# Side-chain replacements in a nanobody designed against LolA

The target was the outer membrane lipoprotein carrier protein LolA from Shewanella.

Target sequence: MKLRFAKNWLPLHRYLAATLVCLASICSLPSATANTEALKIDSLATMFSDTRQTHGSFEQQKNMSVLTLPLNSNGVYFVDPGKTIVWQQLQPFAQTTLIQNGELTQLVNGEVQPSNQAGASDMVSEMIMALFSGNWQQLTQDFAFKISGDKSHWQAELTPTSGAMAKVFKAIYIQGLDTHIRRISLHEHSGDSTNISLEADDASELPASIERVLKLAAH

Starting nanobody, numbered sequentially along the chain: QVQLVESVGGLVQPGDSLRLSCAASGPISRNRVLAWFRQVPGKEREFVSHIIGETSTNYADSVEGRFTISRDSAKRTVYLQMNTLAPEDTAAYYCAAIQLRPLFPFFYEPSISWGQGTLVTVSS

Folding the sequences together gives this model.
Amino acid sequence: MKLRFAKNWLPLHRYLAATLVCLASICSLPSATANTEALKIDSLATMFSDTRQTHGSFEQQKNMSVLTLPLNSNGVYFVDPGKTIVWQQLQPFAQTTLIQNGELTQLVNGEVQPSNQAGASDMVSEMIMALFSGNWQQLTQDFAFKISGDKSHWQAELTPTSGAMAKVFKAIYIQGLDTHIRRISLHEHSGDSTNISLEADDASELPASIERVLKLAAH
Amino acid sequence: QVQLVESVGGLVQPGDSLRLSCAASGPISRNRVLAWFRQVPGKEREFVSHIIGETSTNYADSVEGRFTISRDSAKRTVYLQMNTLAPEDTAAYYCAAIQLRPLFPFFYEPSISWGQGTLVTVSS
């Protein structure tokens, strides 16, 4: 006799969470109180300003409109804010992407791949570095931001405002906990999308495979 | 762009097997998705199977357990082994190579090369 839809209106989703908060807070004041606790881009950027190196694992799903089934991948990552990002796919095949000095380098089977990409690759590499480094103010030239939640559980919606970014992206959604980005969703005008889940690793020791890439990058 | 050429299809009876091959004009890099699609006249092209890397395979529900995708990198060839064929498998079969060029860590620019297609007819 218990209805399952009663539990479904206690969702983790922001729409239903906002509804439940209103229902649970009988003495709840107008949403103006929630707005004073809402993050602004300056508050989020300040929160990231003392961010240290992070590493962890990722799971990625690429949805292409031409394919019925998604392309799944997983691996490990390293972020040194403002300096270096290592993105190391392990499954379905080994591929490492290094962002450093505004450049994107690919390694396959431990060997640097030749690249003649310019312009768009640099612009996107700078966007990714700024995002993970907390330099979100720099992104306001290319994106409009909608930020919600609080410092412990926040969401950002990025909508392109520049011609270059608008040709590629329809929207970017980011969810975070404190200074950890947890989910990224990229939506393209093509109808393609990419969903990434990140899990930070508390261990101070880096995976040996990442340490090897960092040694190559140091030279 | 790589050019793709499918083998000749055929007319077969229900329950028969048929193997399709697709030869590429050049090396097939590890970051290419190799796929088979099919199209019944008057309908949209539908996914059949793909392979990523050497062994990561997926199948549409309608063909799983009956069809097997594989590749031979030395021969620059992708295969579709079709077993237990039924009249509903009648279609033009297309191979495809989907290049996922990484522009940055988690964004890939897709580029698709299509074969010309080959007709498989399973008598009713």

All structures and outcomes were computed by prediction, and none was confirmed by experiment.

## P110L

The CDR3 replacement P110L scored about level with the starting nanobody, which remained the baseline. Proline and leucine both rested against target Met64, so the larger side chain found no new partner. Elsewhere, binder Arg30, Val33 and Phe106 lost some packing.

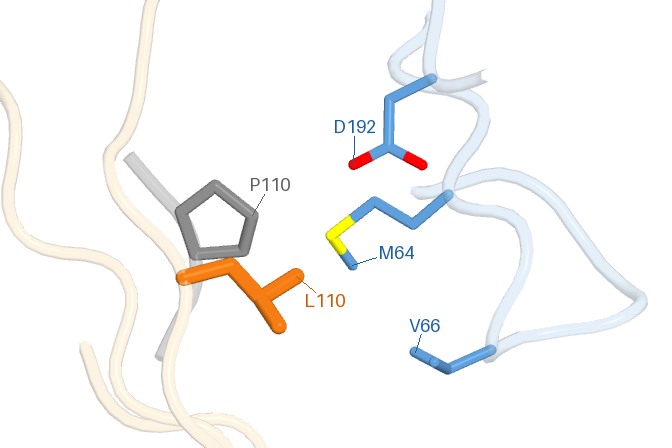
P110L near target Met64, Val66 and Asp192, with the old side chain gray, the new one orange and target residues blue. Only one of the repeated predictions is pictured each time, with dashes for its possible hydrogen bonds; the text follows the consensus of the predictions, so the two can differ.

## F106G and P110A

Combining F106G and P110A in CDR3 made little difference in silico, and neither was kept. Binder Phe106 had filled a hydrophobic pocket of target Trp87, Ile128, Phe132, Ile184, Leu186 and Ile196, whereas glycine offered only a backbone hydrogen bond to target Gln60. Binder Ala110 still met target Met64. The contacts did not explain why losing so much packing was tolerated.

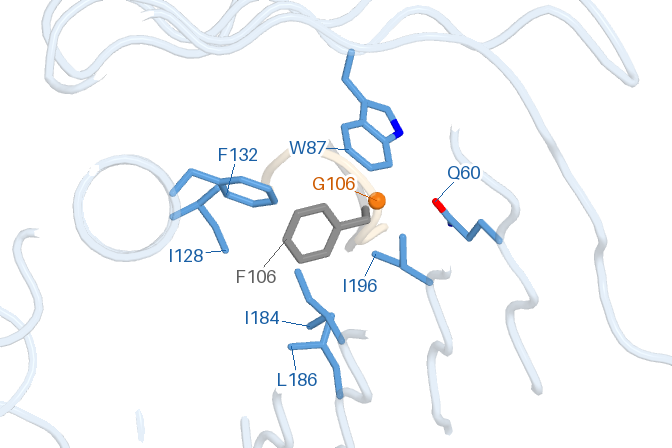
F106G among target residues including Gln60, Trp87, Ile128 and Phe132.

## S56E

The calculation was indifferent to S56E in CDR2, so the baseline stood. Serine and glutamate each only grazed target Pro92, suggesting that the added charge lay too far toward the interface's edge to matter.

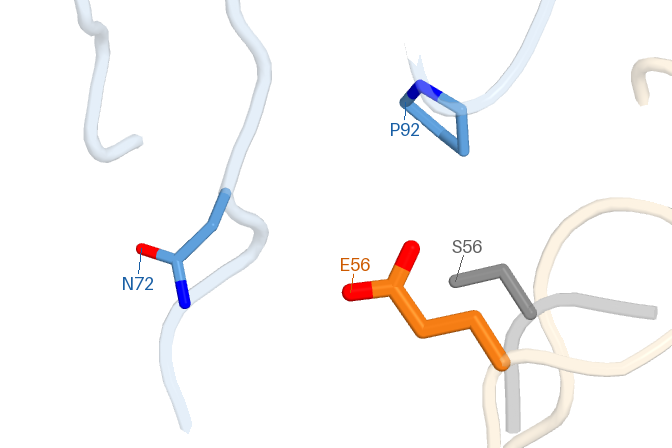
S56E beside target Asn72 and Pro92.

## V33I

The CDR1 variant V33I roughly matched the baseline and was set aside. Isoleucine, one carbon larger, preserved valine's hydrophobic contact with target Leu71. Gains at binder Pro102 and Phe104 may have offset losses at Arg30 and Phe37.

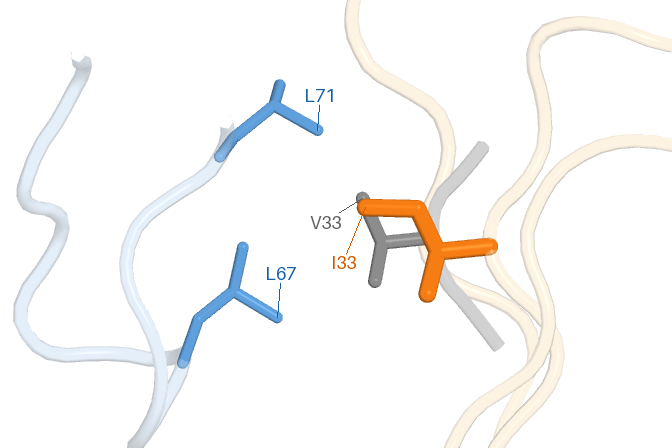
V33I with target Leu67 and Leu71.

## F104I and P110T

Together, F104I and P110T in CDR3 left predicted binding essentially unchanged and were not retained. Binder Ile104 kept the ring's contacts with target Val124 and Ile128 while exchanging target Phe169 for target Leu104. Binder Thr110 still touched target Met64. One bulky hydrophobic residue apparently served about as well as another at 104.

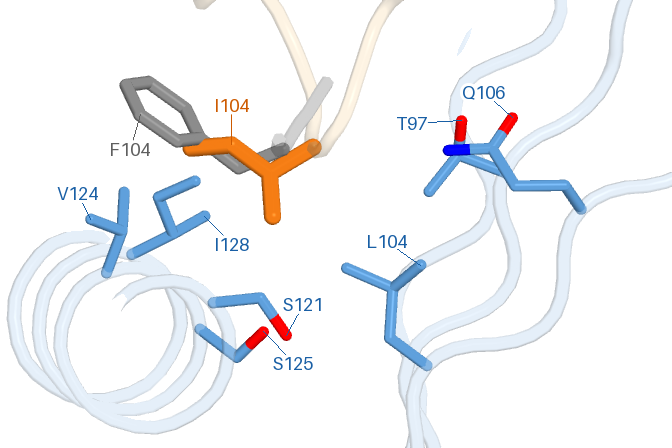
F104I near target Leu104, Val124 and Ile128.

## R30S and Y108P

Pairing R30S in CDR1 with Y108P in CDR3 was neither favored nor disfavored, leaving the baseline in place. Like arginine, binder Ser30 lay against target Phe93 and hydrogen-bonded to target Asn109. Binder Pro108 met target Val168, whereas tyrosine had made only glancing contacts. The nanobody shifted, and its Pro105 and Phe106 left target Trp87.

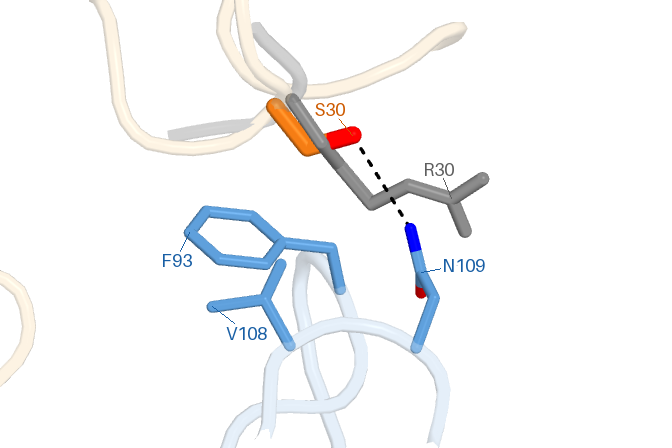
R30S beside target Phe93, Val108 and Asn109.

## R30L

R30L in CDR1 outperformed the baseline in silico and was carried forward. Leucine gave up arginine's hydrogen bond to target Asn109, kept target Phe93 and added target Val108. Since the serine-containing variant had brought no gain, a nonpolar side chain plausibly suited this hydrophobic patch better. The pose also moved, bringing binder Leu103 onto target Trp87 in place of binder Pro105 and Phe106.

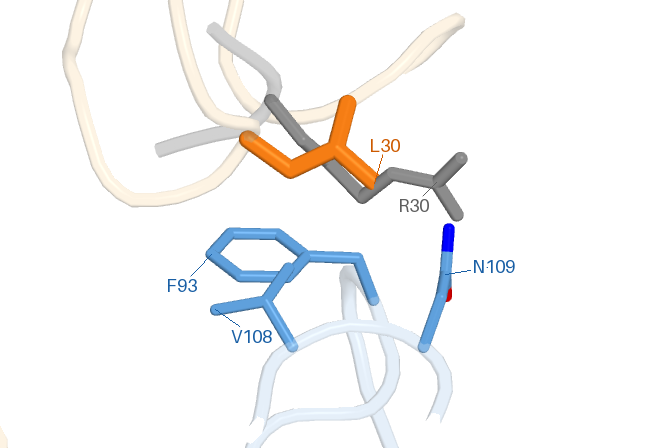
R30L beside target Phe93, Val108 and Asn109.

## G53L

Added to the R30L baseline, G53L in CDR2 gave a poorer predicted binder and was dropped. Glycine had brushed target Phe93, and leucine merely brushed target Pro92. The nanobody repositioned, separating its Leu30 from target Phe93 and Val108. The extra bulk seemed to disturb neighboring contacts while making no firm ones itself.

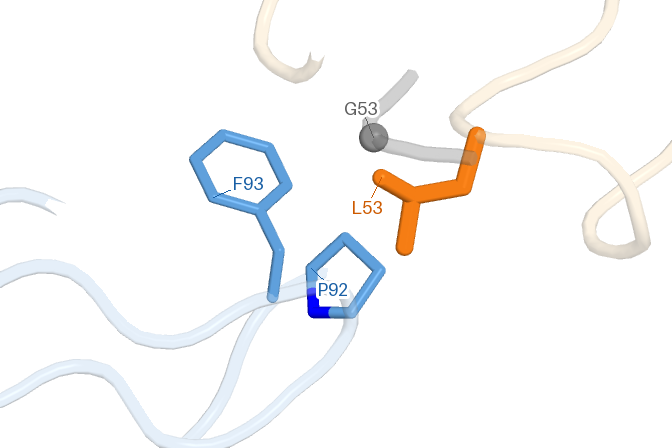
G53L with target Pro92 and Phe93.

## Q99L and F104G

The CDR3 variant carrying Q99L and F104G scored far above the baseline and replaced it. Neither glutamine nor leucine at binder position 99 touched the target consistently. Binder Phe104 had pressed against target Ile128 and Leu186, whereas glycine only skimmed the surface around target Val124, Ser125 and Ile128.

In the altered pose, binder Leu103 moved from target Trp87 to the helical residues Ser121 and Val124, and binder Leu30 traded target Val108 for Asn109. Glycine's small size and backbone freedom may have let the loop settle against the helix, but neither replacement was tested alone, so the credit belonged to the pair.

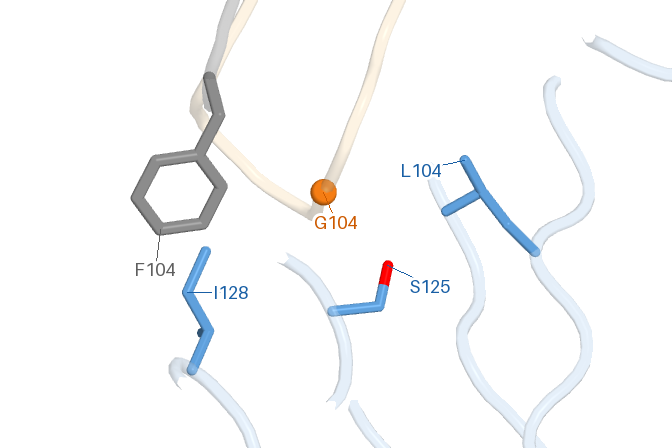
F104G near target Leu104, Ser125 and Ile128, with the old binder superimposed on the new pose.

## N31L and G104A

The calculation disfavored N31L in CDR1 combined with G104A in CDR3, and both were discarded. Binder Asn31 had contacted target Phe93 and Val108, but leucine found no steady partner, and neighboring Leu30 lost target Phe93 and Asn109. Binder Ala104 gained packing against target Val124 and Ser125. The CDR1 losses offered a likely explanation, although the two effects could not be separated.

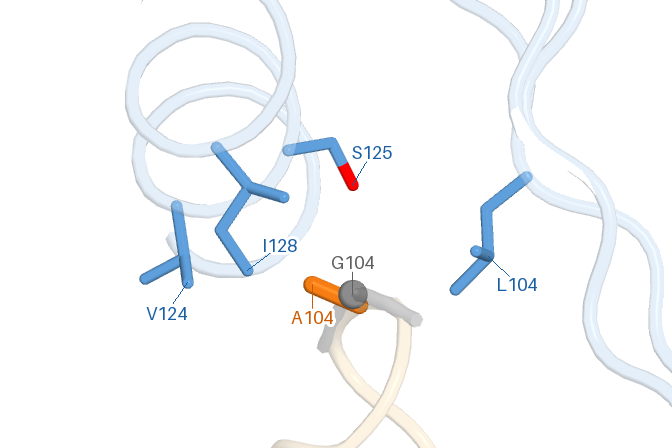
G104A among target Leu104, Val124, Ser125 and Ile128.

## L100R

With L100R in CDR3, the nanobody underperformed in silico, so leucine stayed. It had lain loosely near target Lys62, Met64, Leu71 and Gln106. Arginine engaged target Leu71 more firmly, but binder Leu103 lost its backbone hydrogen bond to target Ser125, and binder Asn31 and Ile52 lost packing. A positive charge near target Lys62 may also have been unfavorable.

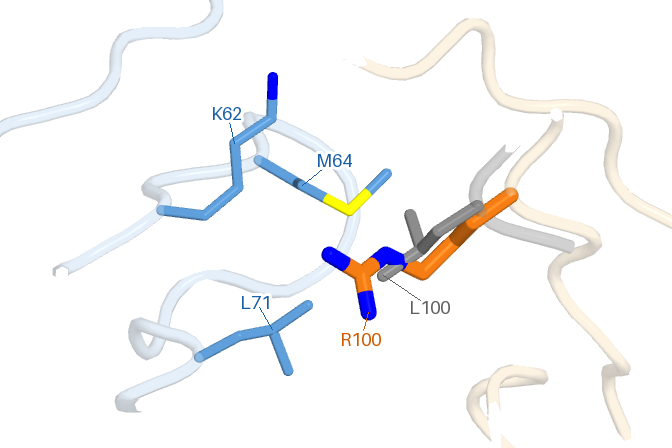
L100R near target Lys62, Met64 and Leu71.

## G53F

G53F in CDR2 scored below the baseline and was not adopted. The new ring rested on target Phe93, which glycine had scarcely reached, but binder Leu30 lost that same partner. Binder His50 and Ile52 also parted from target Leu71 and Pro92, respectively. As with leucine here, a large side chain appeared to displace its neighbors.

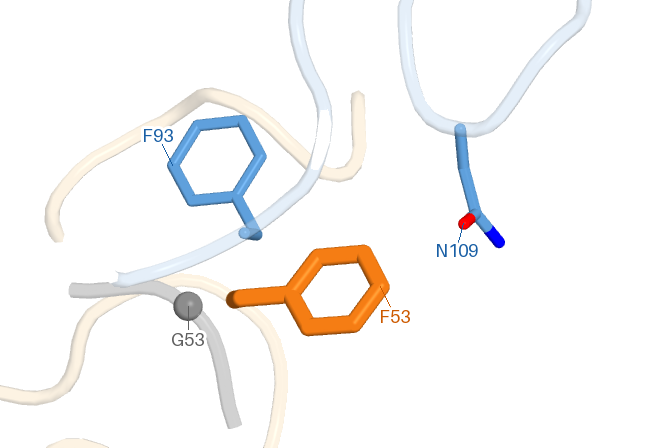
G53F beside target Phe93 and Asn109.

## R101P

The CDR3 replacement R101P produced a far poorer predicted binder and was rejected. Arginine had only lightly touched target Asn116 and Gln117, and proline was equally loose near target Lys62 and Gln95. However, the pose changed, and binder Leu103 swung from target Ser121 and Val124 back to Trp87. Proline's constrained backbone probably hindered the loop shape that reached the helix.

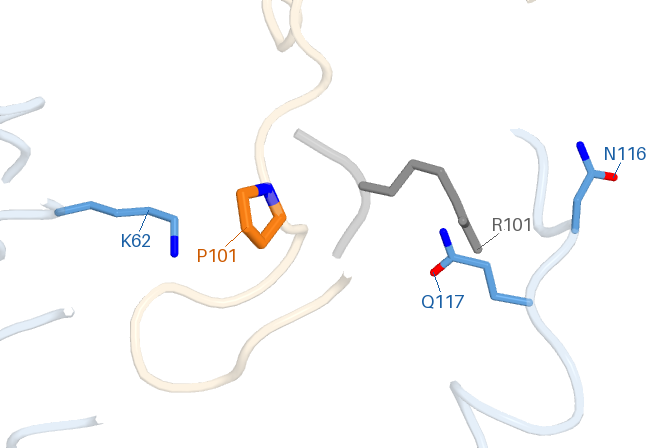
R101P with target Lys62, Asn116 and Gln117.

## N31T and Y108H

A variant joining N31T in CDR1 to Y108H in CDR3 was disfavored by the calculation, and the baseline held. Binder Thr31 retained target Phe93 but lost target Val108. Binder Tyr108 had hydrogen-bonded to target Gln95, while the shorter histidine only grazed target Lys62. Either loss could have contributed, as could the vanished backbone hydrogen bond between binder Phe106 and target Gln60.

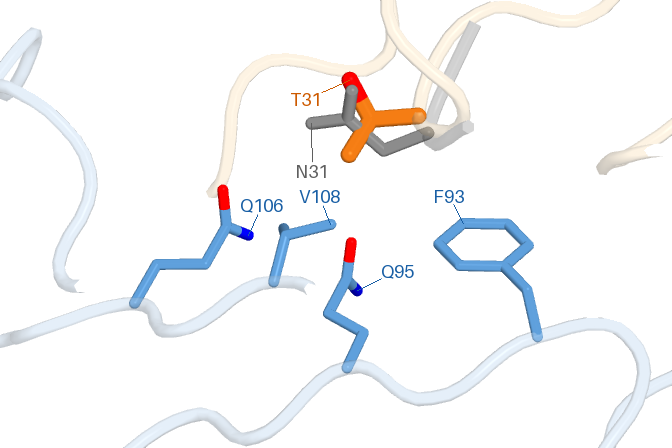
N31T near target Phe93, Gln95, Gln106 and Val108.

## N31F and G104L

N31F in CDR1 with G104L in CDR3 scored far below the baseline, and neither was kept. Binder Phe31 lost asparagine's contacts with target Phe93 and Val108, and binder Leu30 again came away from target Phe93 and Asn109. The new leucine made only faint contact with target Leu104 and Ile128. This echoed N31L with G104A, suggesting that added bulk was poorly accommodated at one or both positions.

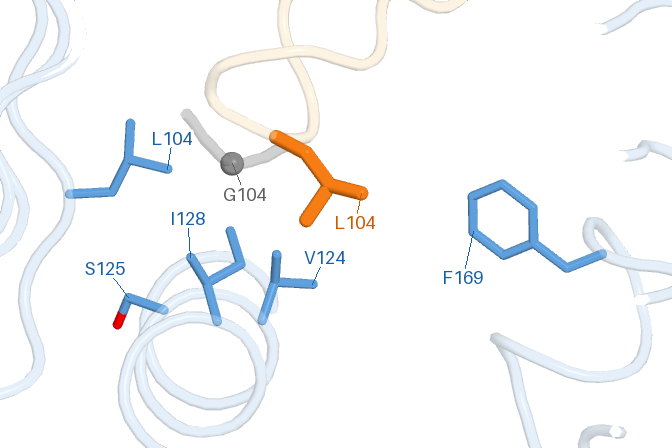
G104L among target Leu104, Val124, Ser125, Ile128 and Phe169.

## The design with R30L, Q99L and F104G

The best design carried R30L, Q99L and F104G. It was a far better predicted binder than the starting nanobody, and its interface was modelled with confidence.

Final sequence: QVQLVESVGGLVQPGDSLRLSCAASGPISLNRVLAWFRQVPGKEREFVSHIIGETSTNYADSVEGRFTISRDSAKRTVYLQMNTLAPEDTAAYYCAAILLRPLGPFFYEPSISWGQGTLVTVSS

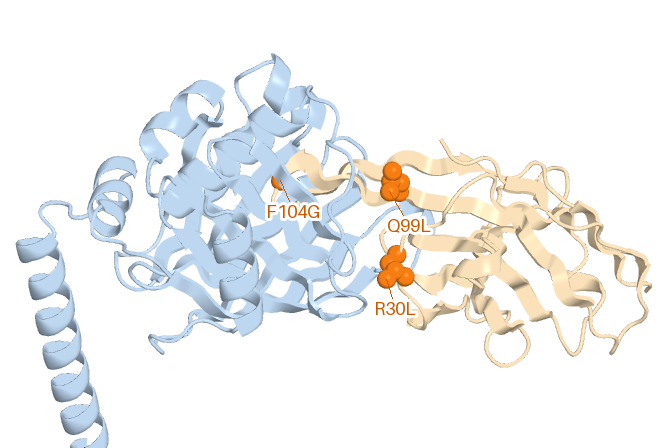
The final complex, with LolA pale blue, the nanobody pale orange and the side chains changed by R30L, Q99L and F104G as orange spheres.

## What the predictions favored

The predictions favored a largely hydrophobic interface. Binder Pro105, Phe106 and Phe107 occupied the surface formed by target Trp87, Ile128, Phe169 and Leu186, although an early variant tolerated losing the Phe106 ring. Binder Leu103 lay along the target helix at Ser121 to Ser125, and binder Tyr108 hydrogen-bonded to target Gln95. Binder Phe37, Phe47, Ile98, Ile112 and Trp114 covered the target stretch from Met64 to Leu69, while binder Leu30, Asn31 and Ile52 surrounded target Phe93.

On the nanobody, the preferred pattern was nonpolar leucine at 30, asparagine at 31, glycine at 53, and glycine at 104 together with leucine at 99. Positions 33, 56 and 110 accepted the replacements tried without benefit. The calculations argued against bulk at 53, arginine at 100, proline at 101, larger hydrophobic residues at 31 and 104 together, and N31T paired with Y108H. Against this target, preserving the fit of whole loops appeared to matter more than adding contact at any one side chain.